# Minibinder variants against a bacterial GNAT-family acetyltransferase

The target was a bacterial acetyltransferase of the GNAT family.

Target sequence: MSYKTVLETPRLVLRPFSLADAAAVAGLAGDALIADTTLNIPHPYLPEMAEKWISGHAEKLATDTEQHFAITEKGSGTLLGACGLIFCFPHQRSELGYWIGKPYWNKGYATETLKALVDYAFLDLNLHRLYAYYFKRNPASGRVMVKAGLKHEGSFPKHLLKNGVFEDVEYCGLLRNDYLLSK

Starting binder sequence: GDSEALLKKISPQQLEIIKKTAAENGYDLDDAVPVAVKRFRARGRRTRLFIWKPKKKNVLLLFILRADDDSDDDSDDGDFSLVALYYLYLPN

The predicted pose of the binder on its target:
């Protein structure tokens, strides 16, 4: 099995991060609203933190652990956000994740991205199951997941600790067989 | 370290895949130097990460190869296949 390192959609190119992306990642991900609604993005987020994060991606892929993509606008190459997969190949499943920079919200980019990851995971990686979570206080992320074909599966009260607060978490999932029937 | 020492850590079959893959993507490995070789196992398969630096371009070429078999030894014997070519562009 081999990985695709570039995915395309009508408006987007999902590509590996480069170290030249680090300042833009820090600027977009360092926004307090992005940091507030994600588990692991520090605040303040410095460019050297993004460089370290980017430098680890190839090894994560080589070990079948994670695959990360920069979300970029086709044509301009502008960095819009990030997405990726966290694999568990022994159980043929993956978690999906994404974030879109605040200037680029409400343009359908998150949904377009997540649909591309779903197609890639099922058609190219032959996975059995995909899932994603969102903080209950961020219902827009749940709507994106449903638009991409995932189904709400459960609510986990006070499931994750973020900045001293236990967050309620919602999970969505999708089985390969249901994905294939919907085509 | 030493390019000659790193080249000795790459089997002829692995190197052929790396050179072919590089050429298919617009890179001549004769104008590049090996930087590192890393060894892993992933899903029971011997896995190799080979890192090369083109002499005149600000990019690292990262070749991920995996053994076709699930041998228990950590050798470079047998056939390996390309899993991915990964680019890490360096700042100017």
């Amino acid at each position: 099995m081999s990985y695709k390192t570039v995915l395309e959609t009508p408006r987007l190119v999902l590509r590996p991060f480069s170290l030249a992306d680090a300042a833009a990642v820090a600027g977009l991900a360092g926004d307090a609203l992005i940091a507030d609604t994600t588990l692991n993005i520090p605040h303040p987020y410095l460019p050297e933190m993004a460089e370290k994060w980017i430098s680890g991606h190839a090894e994560k892929l080589a070990t079948d652990t994670e695959q990360h993509f920069a979300i970029t606008e086709k044509g301009s190459g502008t960095l819009l956000g990030a997405c990726g997969l966290i694999f568990c190949f022994p159980h043929q499943r993956s978690e999906l994740g994404y974030w879109i920079g605040k200037p680029y919200w409400n343009k359908g980019y998150a949904t377009e991205t997540l649909k591309a990851l779903v197609d890639y995971a099922f058609l190219d990686l032959n996975l059995h199951r995909l899932y994603a979570y969102y903080f209950k206080r961020n219902p827009a992320s749940g709507r994106v997941m449903v638009k991409a074909g995932l189904k709400h599966e459960g609510s986990f009260p006070k499931h994750l600790l973020k900045n001293g607060v236990f967050e309620d978490v919602e999970y969505c999932g999708l089985l390969r067989n249901d994905y294939l029937l919907s085509k | 370290g030493d390019s000659e020492a790193l080249l000795k850590k790459i089997s002829p079959q692995q190197l052929e895949i790396i050179k072919k893959t590089a050429a298919e993507n617009g890179y001549d490995l004769d104008d590049a130097v090996p930087v590192a070789v890393k060894r892993f196992r992933a899903r029971g398969r011997r896995t190799r990460l080979f890192i090369w630096k083109p002499k005149k371009k600000n990019v690292l070429l990262l070749f991920i190869l995996r053994a076709d078999d699930d041998s228990d030894d950590d050798s470079d014997d047998g056939d390996f296949s390309l899993v991915a070519l990964y680019y890490l562009y360096l700042p100017n």

All structures and outcomes below were predicted by computation and assessed at the interface, not measured.

## 1. R43M and Y86L

In the starting design, the first baseline, binder loop residue Arg43 formed a salt bridge with target Asp64 and lay against target Phe89. Binder Tyr86, in strand 4, contacted target Pro16, Ala58 and Leu61. Together, R43M and Y86L were expected to reduce affinity sharply. The candidate could not be placed reliably on the target. Loss of the charge, the aromatic ring or both may have been responsible.

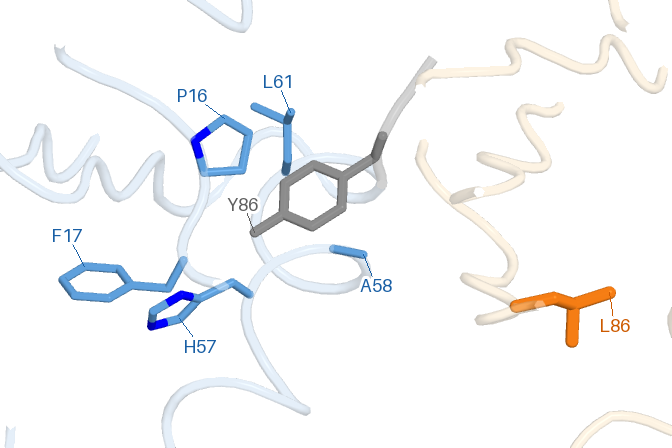
Y86L laid onto the baseline pose, with the old side chain gray, the new one orange and target Pro16, Ala58, Leu61 and their neighbours blue. The close-ups each come from a single predicted structure, whose polar contacts are dashed; some don't hold up in repeat predictions, and the text doesn't count them.

## 2. T47I and I64W

These mutations enlarged binder Thr47 in strand 2, which touched target Ala62, and binder Ile64 in strand 3, which touched target Leu61 and Ala62. The predicted effect was strongly negative, and no dependable binding mode emerged. Space against this target helix may have been limited, although neither mutation could be blamed individually.

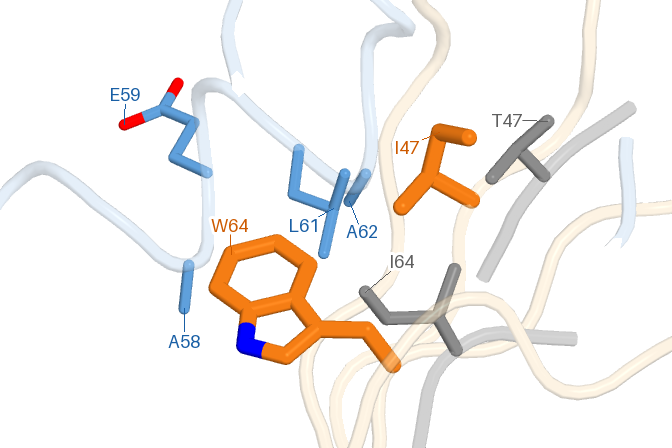
T47I and I64W beside target Ala58, Glu59, Leu61 and Ala62.

## 3. R66E

Binder Arg66, in strand 3, hydrogen-bonded to the backbone of target Ala62 and formed a salt bridge with target Asp64. The R66E candidate was expected to be a much weaker binder. Its position on the target was uncertain, but glutamate cannot donate that hydrogen bond and would probably repel the aspartate.

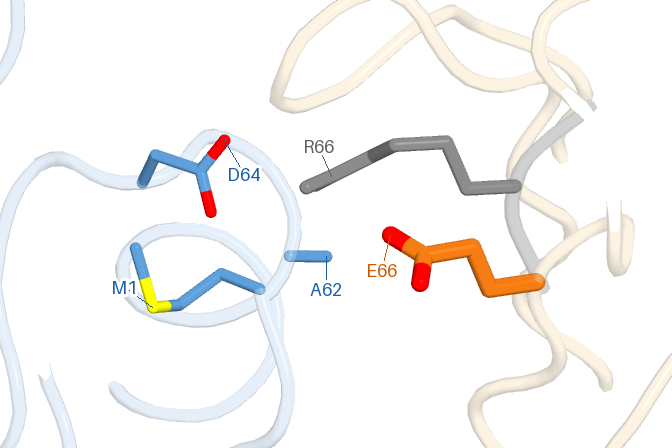
R66E with target Met1, Ala62 and Asp64.

## 4. T47Y

T47Y alone replaced the small binder threonine that rested on target Ala62. The modelled interface deteriorated severely, leaving no reliable arrangement of the two chains. A bulky ring probably could not fit between the binder's sheet and the target helix.

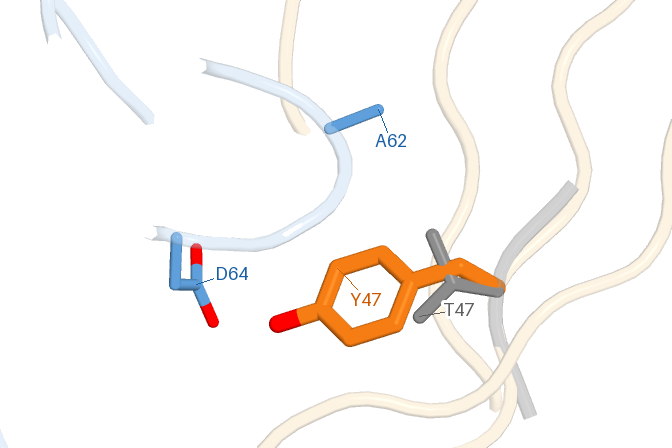
T47Y superimposed on the baseline pose, near target Ala62 and Asp64.

## 5. Y89Q

In strand 4, binder Tyr89 lay against target Ser18 and shared a backbone hydrogen bond with target Leu19. The predicted effect of Y89Q was neutral, so the starting design remained the baseline. Glutamine kept that bond and added packing and a backbone hydrogen bond with target Ala20. The position appeared to work mainly through its backbone.

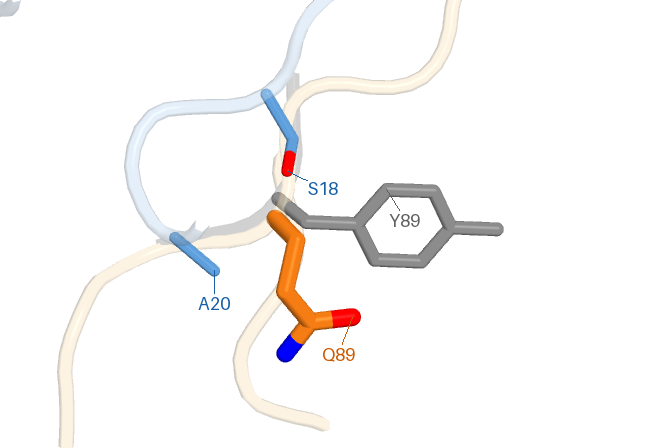
Y89Q next to target Ser18 and Ala20.

## 6. L85F and L88V

Both mutations lay in binder strand 4, where Leu85 grazed target Thr5 and Leu88 contacted target Leu19. The pair was expected to enhance affinity greatly, and this candidate became the baseline.

Binder Phe85 made a backbone hydrogen bond to target Thr5, and binder Val88 rested on target Ser18. Nearby, binder Tyr86 gained contact with target Thr5, and binder Tyr89 gained backbone hydrogen bonds with target Ser18 and Ala20. The salt bridge from binder Lys38 to target Glu59 was lost. The strand seemed to settle more closely against the target's loops, though the contribution of each mutation was not isolated.

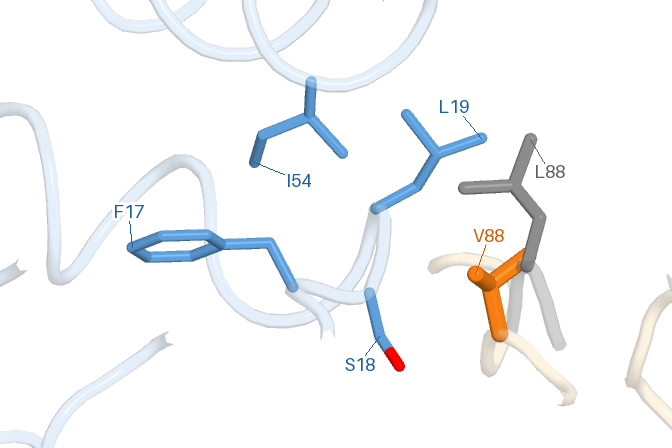
L88V among target Phe17, Ser18, Leu19 and Ile54.

## 7. F40L

Binder Phe40, in strand 1, covered Glu59, Ala62 and Thr63 of the target helix. With F40L the modelled interface improved, and the mutation was carried forward. Leucine retained the contacts with target Glu59 and Thr63, binder Lys38 regained its salt bridge, and binder Ala42 reached target Asp64. The smaller hydrophobic side chain probably let strand 1 fit the helix more closely.

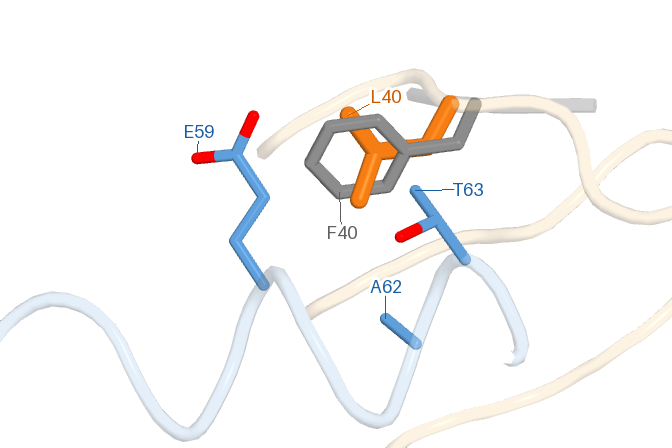
F40L facing target Glu59, Ala62 and Thr63.

## 8. F85Q

F85Q put a polar side chain in place of binder Phe85, whose link to the target was a backbone hydrogen bond to Thr5. Predicted affinity was essentially unchanged, and the baseline kept phenylalanine. Glutamine made the same bond, suggesting that the aromatic ring itself was not needed.

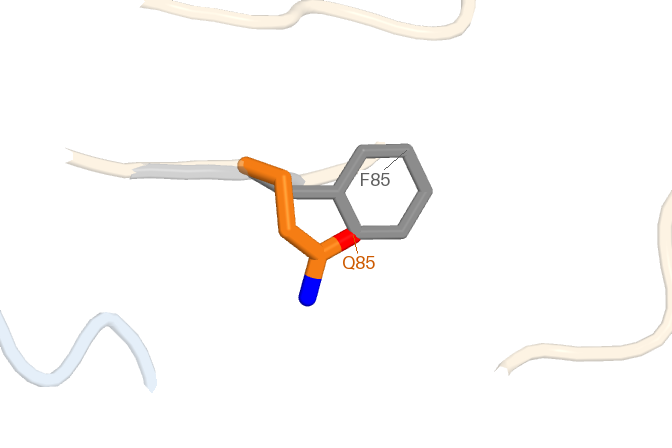
F85Q, with no target residue near enough to be shown.

## 9. K38M and Y86E

Binder Lys38, in strand 1, formed the salt bridge with target Glu59, while binder Tyr86 lay against target Thr5, Pro16 and Ala58. Combining K38M and Y86E was expected to give a far weaker binder. Methionine still touched target Glu59 but could not pair with its charge, and glutamate lost contact with target Ala58. The missing salt bridge, a carboxylate on a largely nonpolar patch, or both could explain the result.

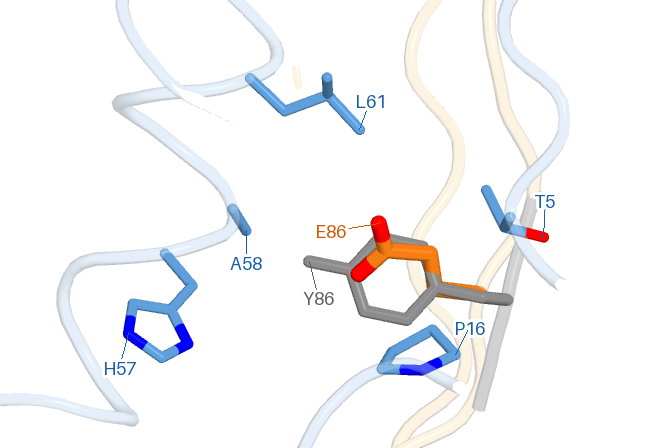
Y86E with target Thr5, Pro16, His57, Ala58 and Leu61.

## 10. R43V

R43V shortened the binder loop residue that paired with target Asp64 and leaned on target Phe89. The predicted effect was negative. Valine only brushed the aspartate and no longer met the phenylalanine, so it was probably too short to engage this patch.

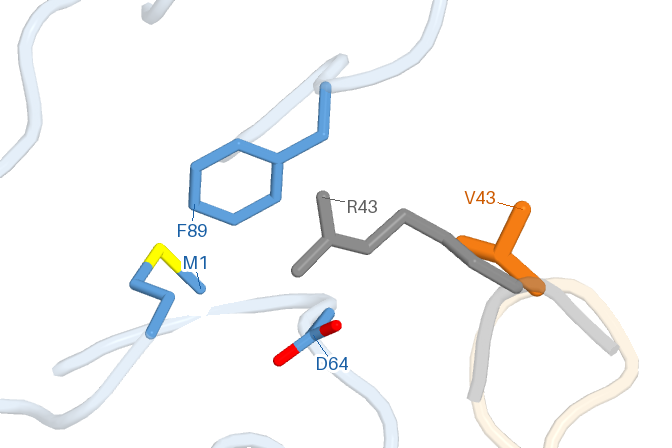
R43V near target Met1, Asp64 and Phe89.

## 11. A42M

Binder Ala42, in strand 1, sat against target Thr63 and Asp64. A42M was expected to reduce affinity substantially. Methionine touched the same residues, but binder Leu40 lost its contact with target Thr63. The longer side chain likely acted as a wedge between the strand and the target.

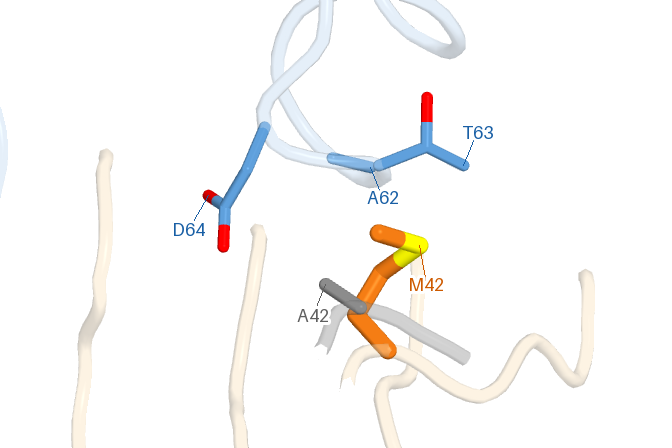
A42M beside target Ala62, Thr63 and Asp64.

## 12. A84E

In strand 4, binder Ala84 made only glancing contact with target Tyr3, Thr5 and Leu61. After A84E, the modelled interface deteriorated markedly. Glutamate pressed against target Tyr3 and Thr5, and binder Tyr86 gained contact with target Leu61. However, binder Val83, Phe85 and Tyr89 lost their backbone hydrogen bonds with target Tyr3, Thr5 and Leu19, respectively. The larger, charged side chain apparently displaced the strand, at a cost the added packing could not offset.

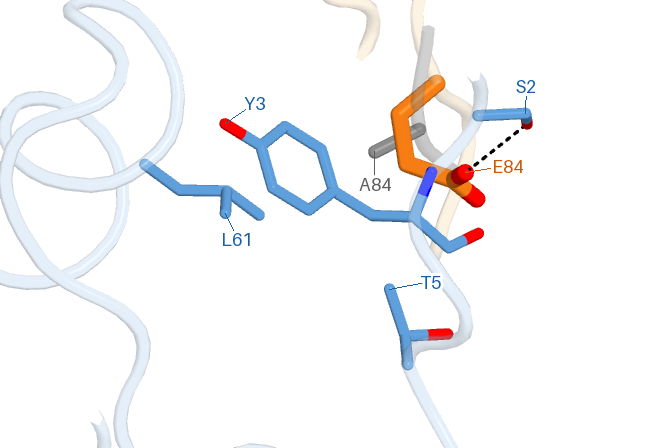
A84E among target Ser2, Tyr3, Thr5 and Leu61.

## 13. Y87P

Binder Tyr87, also in strand 4, scarcely reached target Ser18. The Y87P candidate was expected to be a stronger binder and became the baseline. Proline touched the serine just as lightly, so the contacts did not explain the gain. Its restricted backbone may have favored the strand's bound shape.

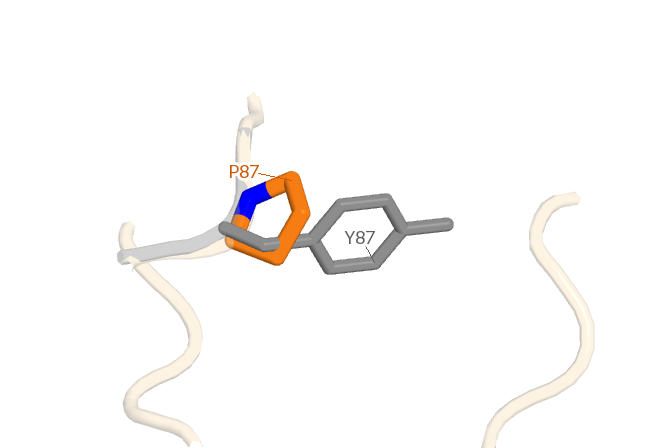
Y87P, with no target residue within drawing range.

## 14. D2N and Y89H

Binder Asp2, in helix 1, had no persistent target contact. Binder Tyr89 rested on target Ser18 and made backbone hydrogen bonds with target Ser18, Leu19 and Ala20. D2N and Y89H left the modelled interface about as favorable as before and were not retained. Asparagine likewise made no lasting contact, while histidine lost the packing but kept the bonds, again suggesting a backbone role at binder position 89.

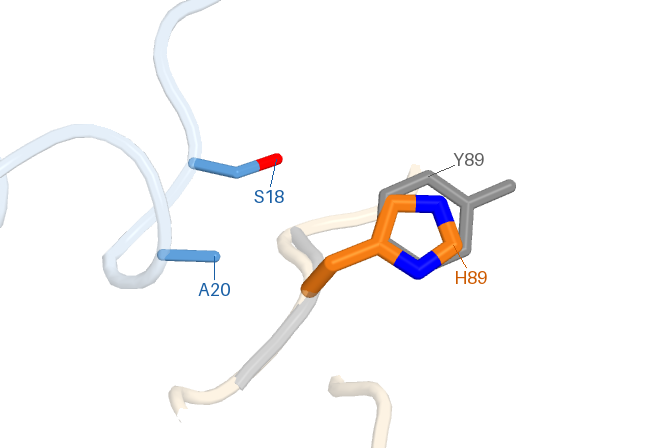
Y89H alongside target Ser18 and Ala20.

## 15. V88F

V88F enlarged binder Val88, which contacted target Ser18 and Leu19 in the baseline. Little change in affinity was expected, and valine stayed. Phenylalanine kept those contacts and also reached target Phe17 and Ile54. The site seemed to have room for a ring, but the contacts did not reveal why the extra packing brought no benefit.

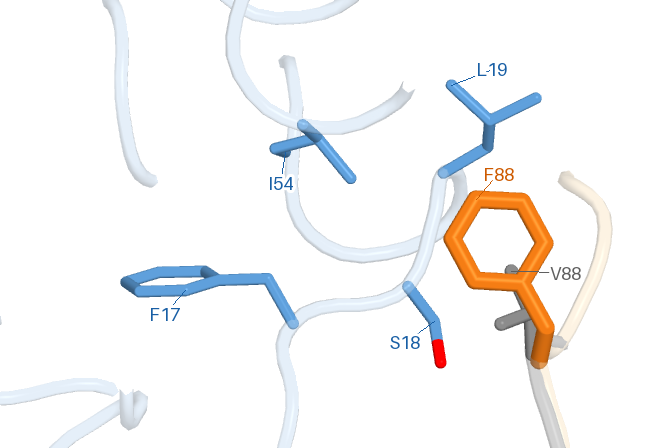
V88F with target Phe17, Ser18, Leu19 and Ile54.

## 16. R43Y

R43Y placed an aromatic ring in the binder loop, where Arg43 paired with target Asp64 and touched target Phe89. The predicted effect was neutral, and the baseline stood. Tyrosine lay against target Asp64, Phe89 and Pro90. This broader packing probably compensated for the lost salt bridge, as the shorter valine could not.

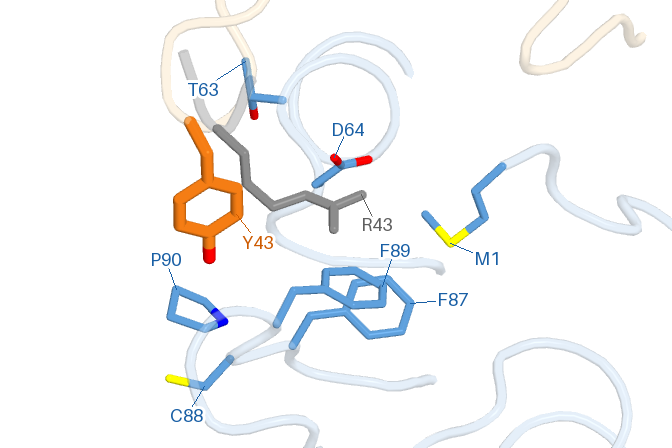
R43Y near target Asp64, Phe89, Pro90 and neighbouring residues.

## Final design and predicted preferences

Candidate 13 was the best overall. It carried F40L, L85F, Y87P and L88V and was expected to be a much stronger binder than the starting design.

Final binder sequence: GDSEALLKKISPQQLEIIKKTAAENGYDLDDAVPVAVKRLRARGRRTRLFIWKPKKKNVLLLFILRADDDSDDDSDDGDFSLVAFYPVYLPN

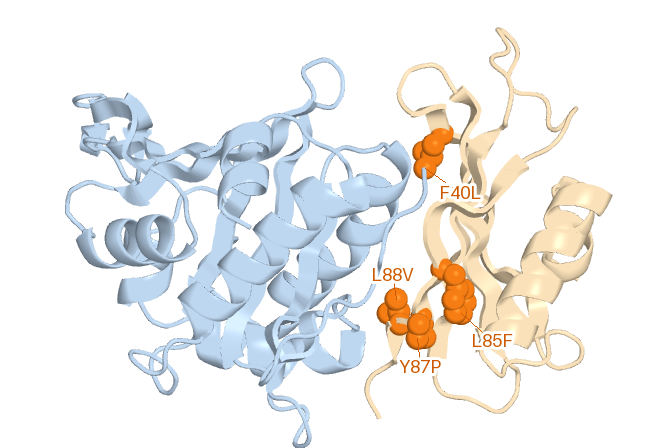
The final complex, with the target pale blue, the binder pale orange and side chains that differ from the start as orange spheres.

The predictions favored a binder whose strand 4 lay close enough for backbone hydrogen bonding, from Val83 to target Tyr3, Phe85 to target Thr5, and Tyr89 to target Ser18 through Ala20. Binder positions 85 and 89 accepted aromatic or polar side chains, position 88 accepted valine or phenylalanine, and position 87 favored proline over tyrosine. Binder Tyr86 seemed worth keeping against target Thr5 and Pro16, although it was never mutated alone.

Against the target helix, the models preferred compact binder residues: Leu40, Ala42, Thr47 and, less certainly, Ile64. Positive binder side chains complemented the nearby acids, with Arg66 and Arg43 facing target Asp64 and Lys38, whose role was not isolated, facing target Glu59. At binder position 43, a tyrosine large enough to reach target Phe89 served about equally well. The predictions argued against bulk at binder positions 42 and 47, a short side chain at 43, and glutamate at 66 or 84.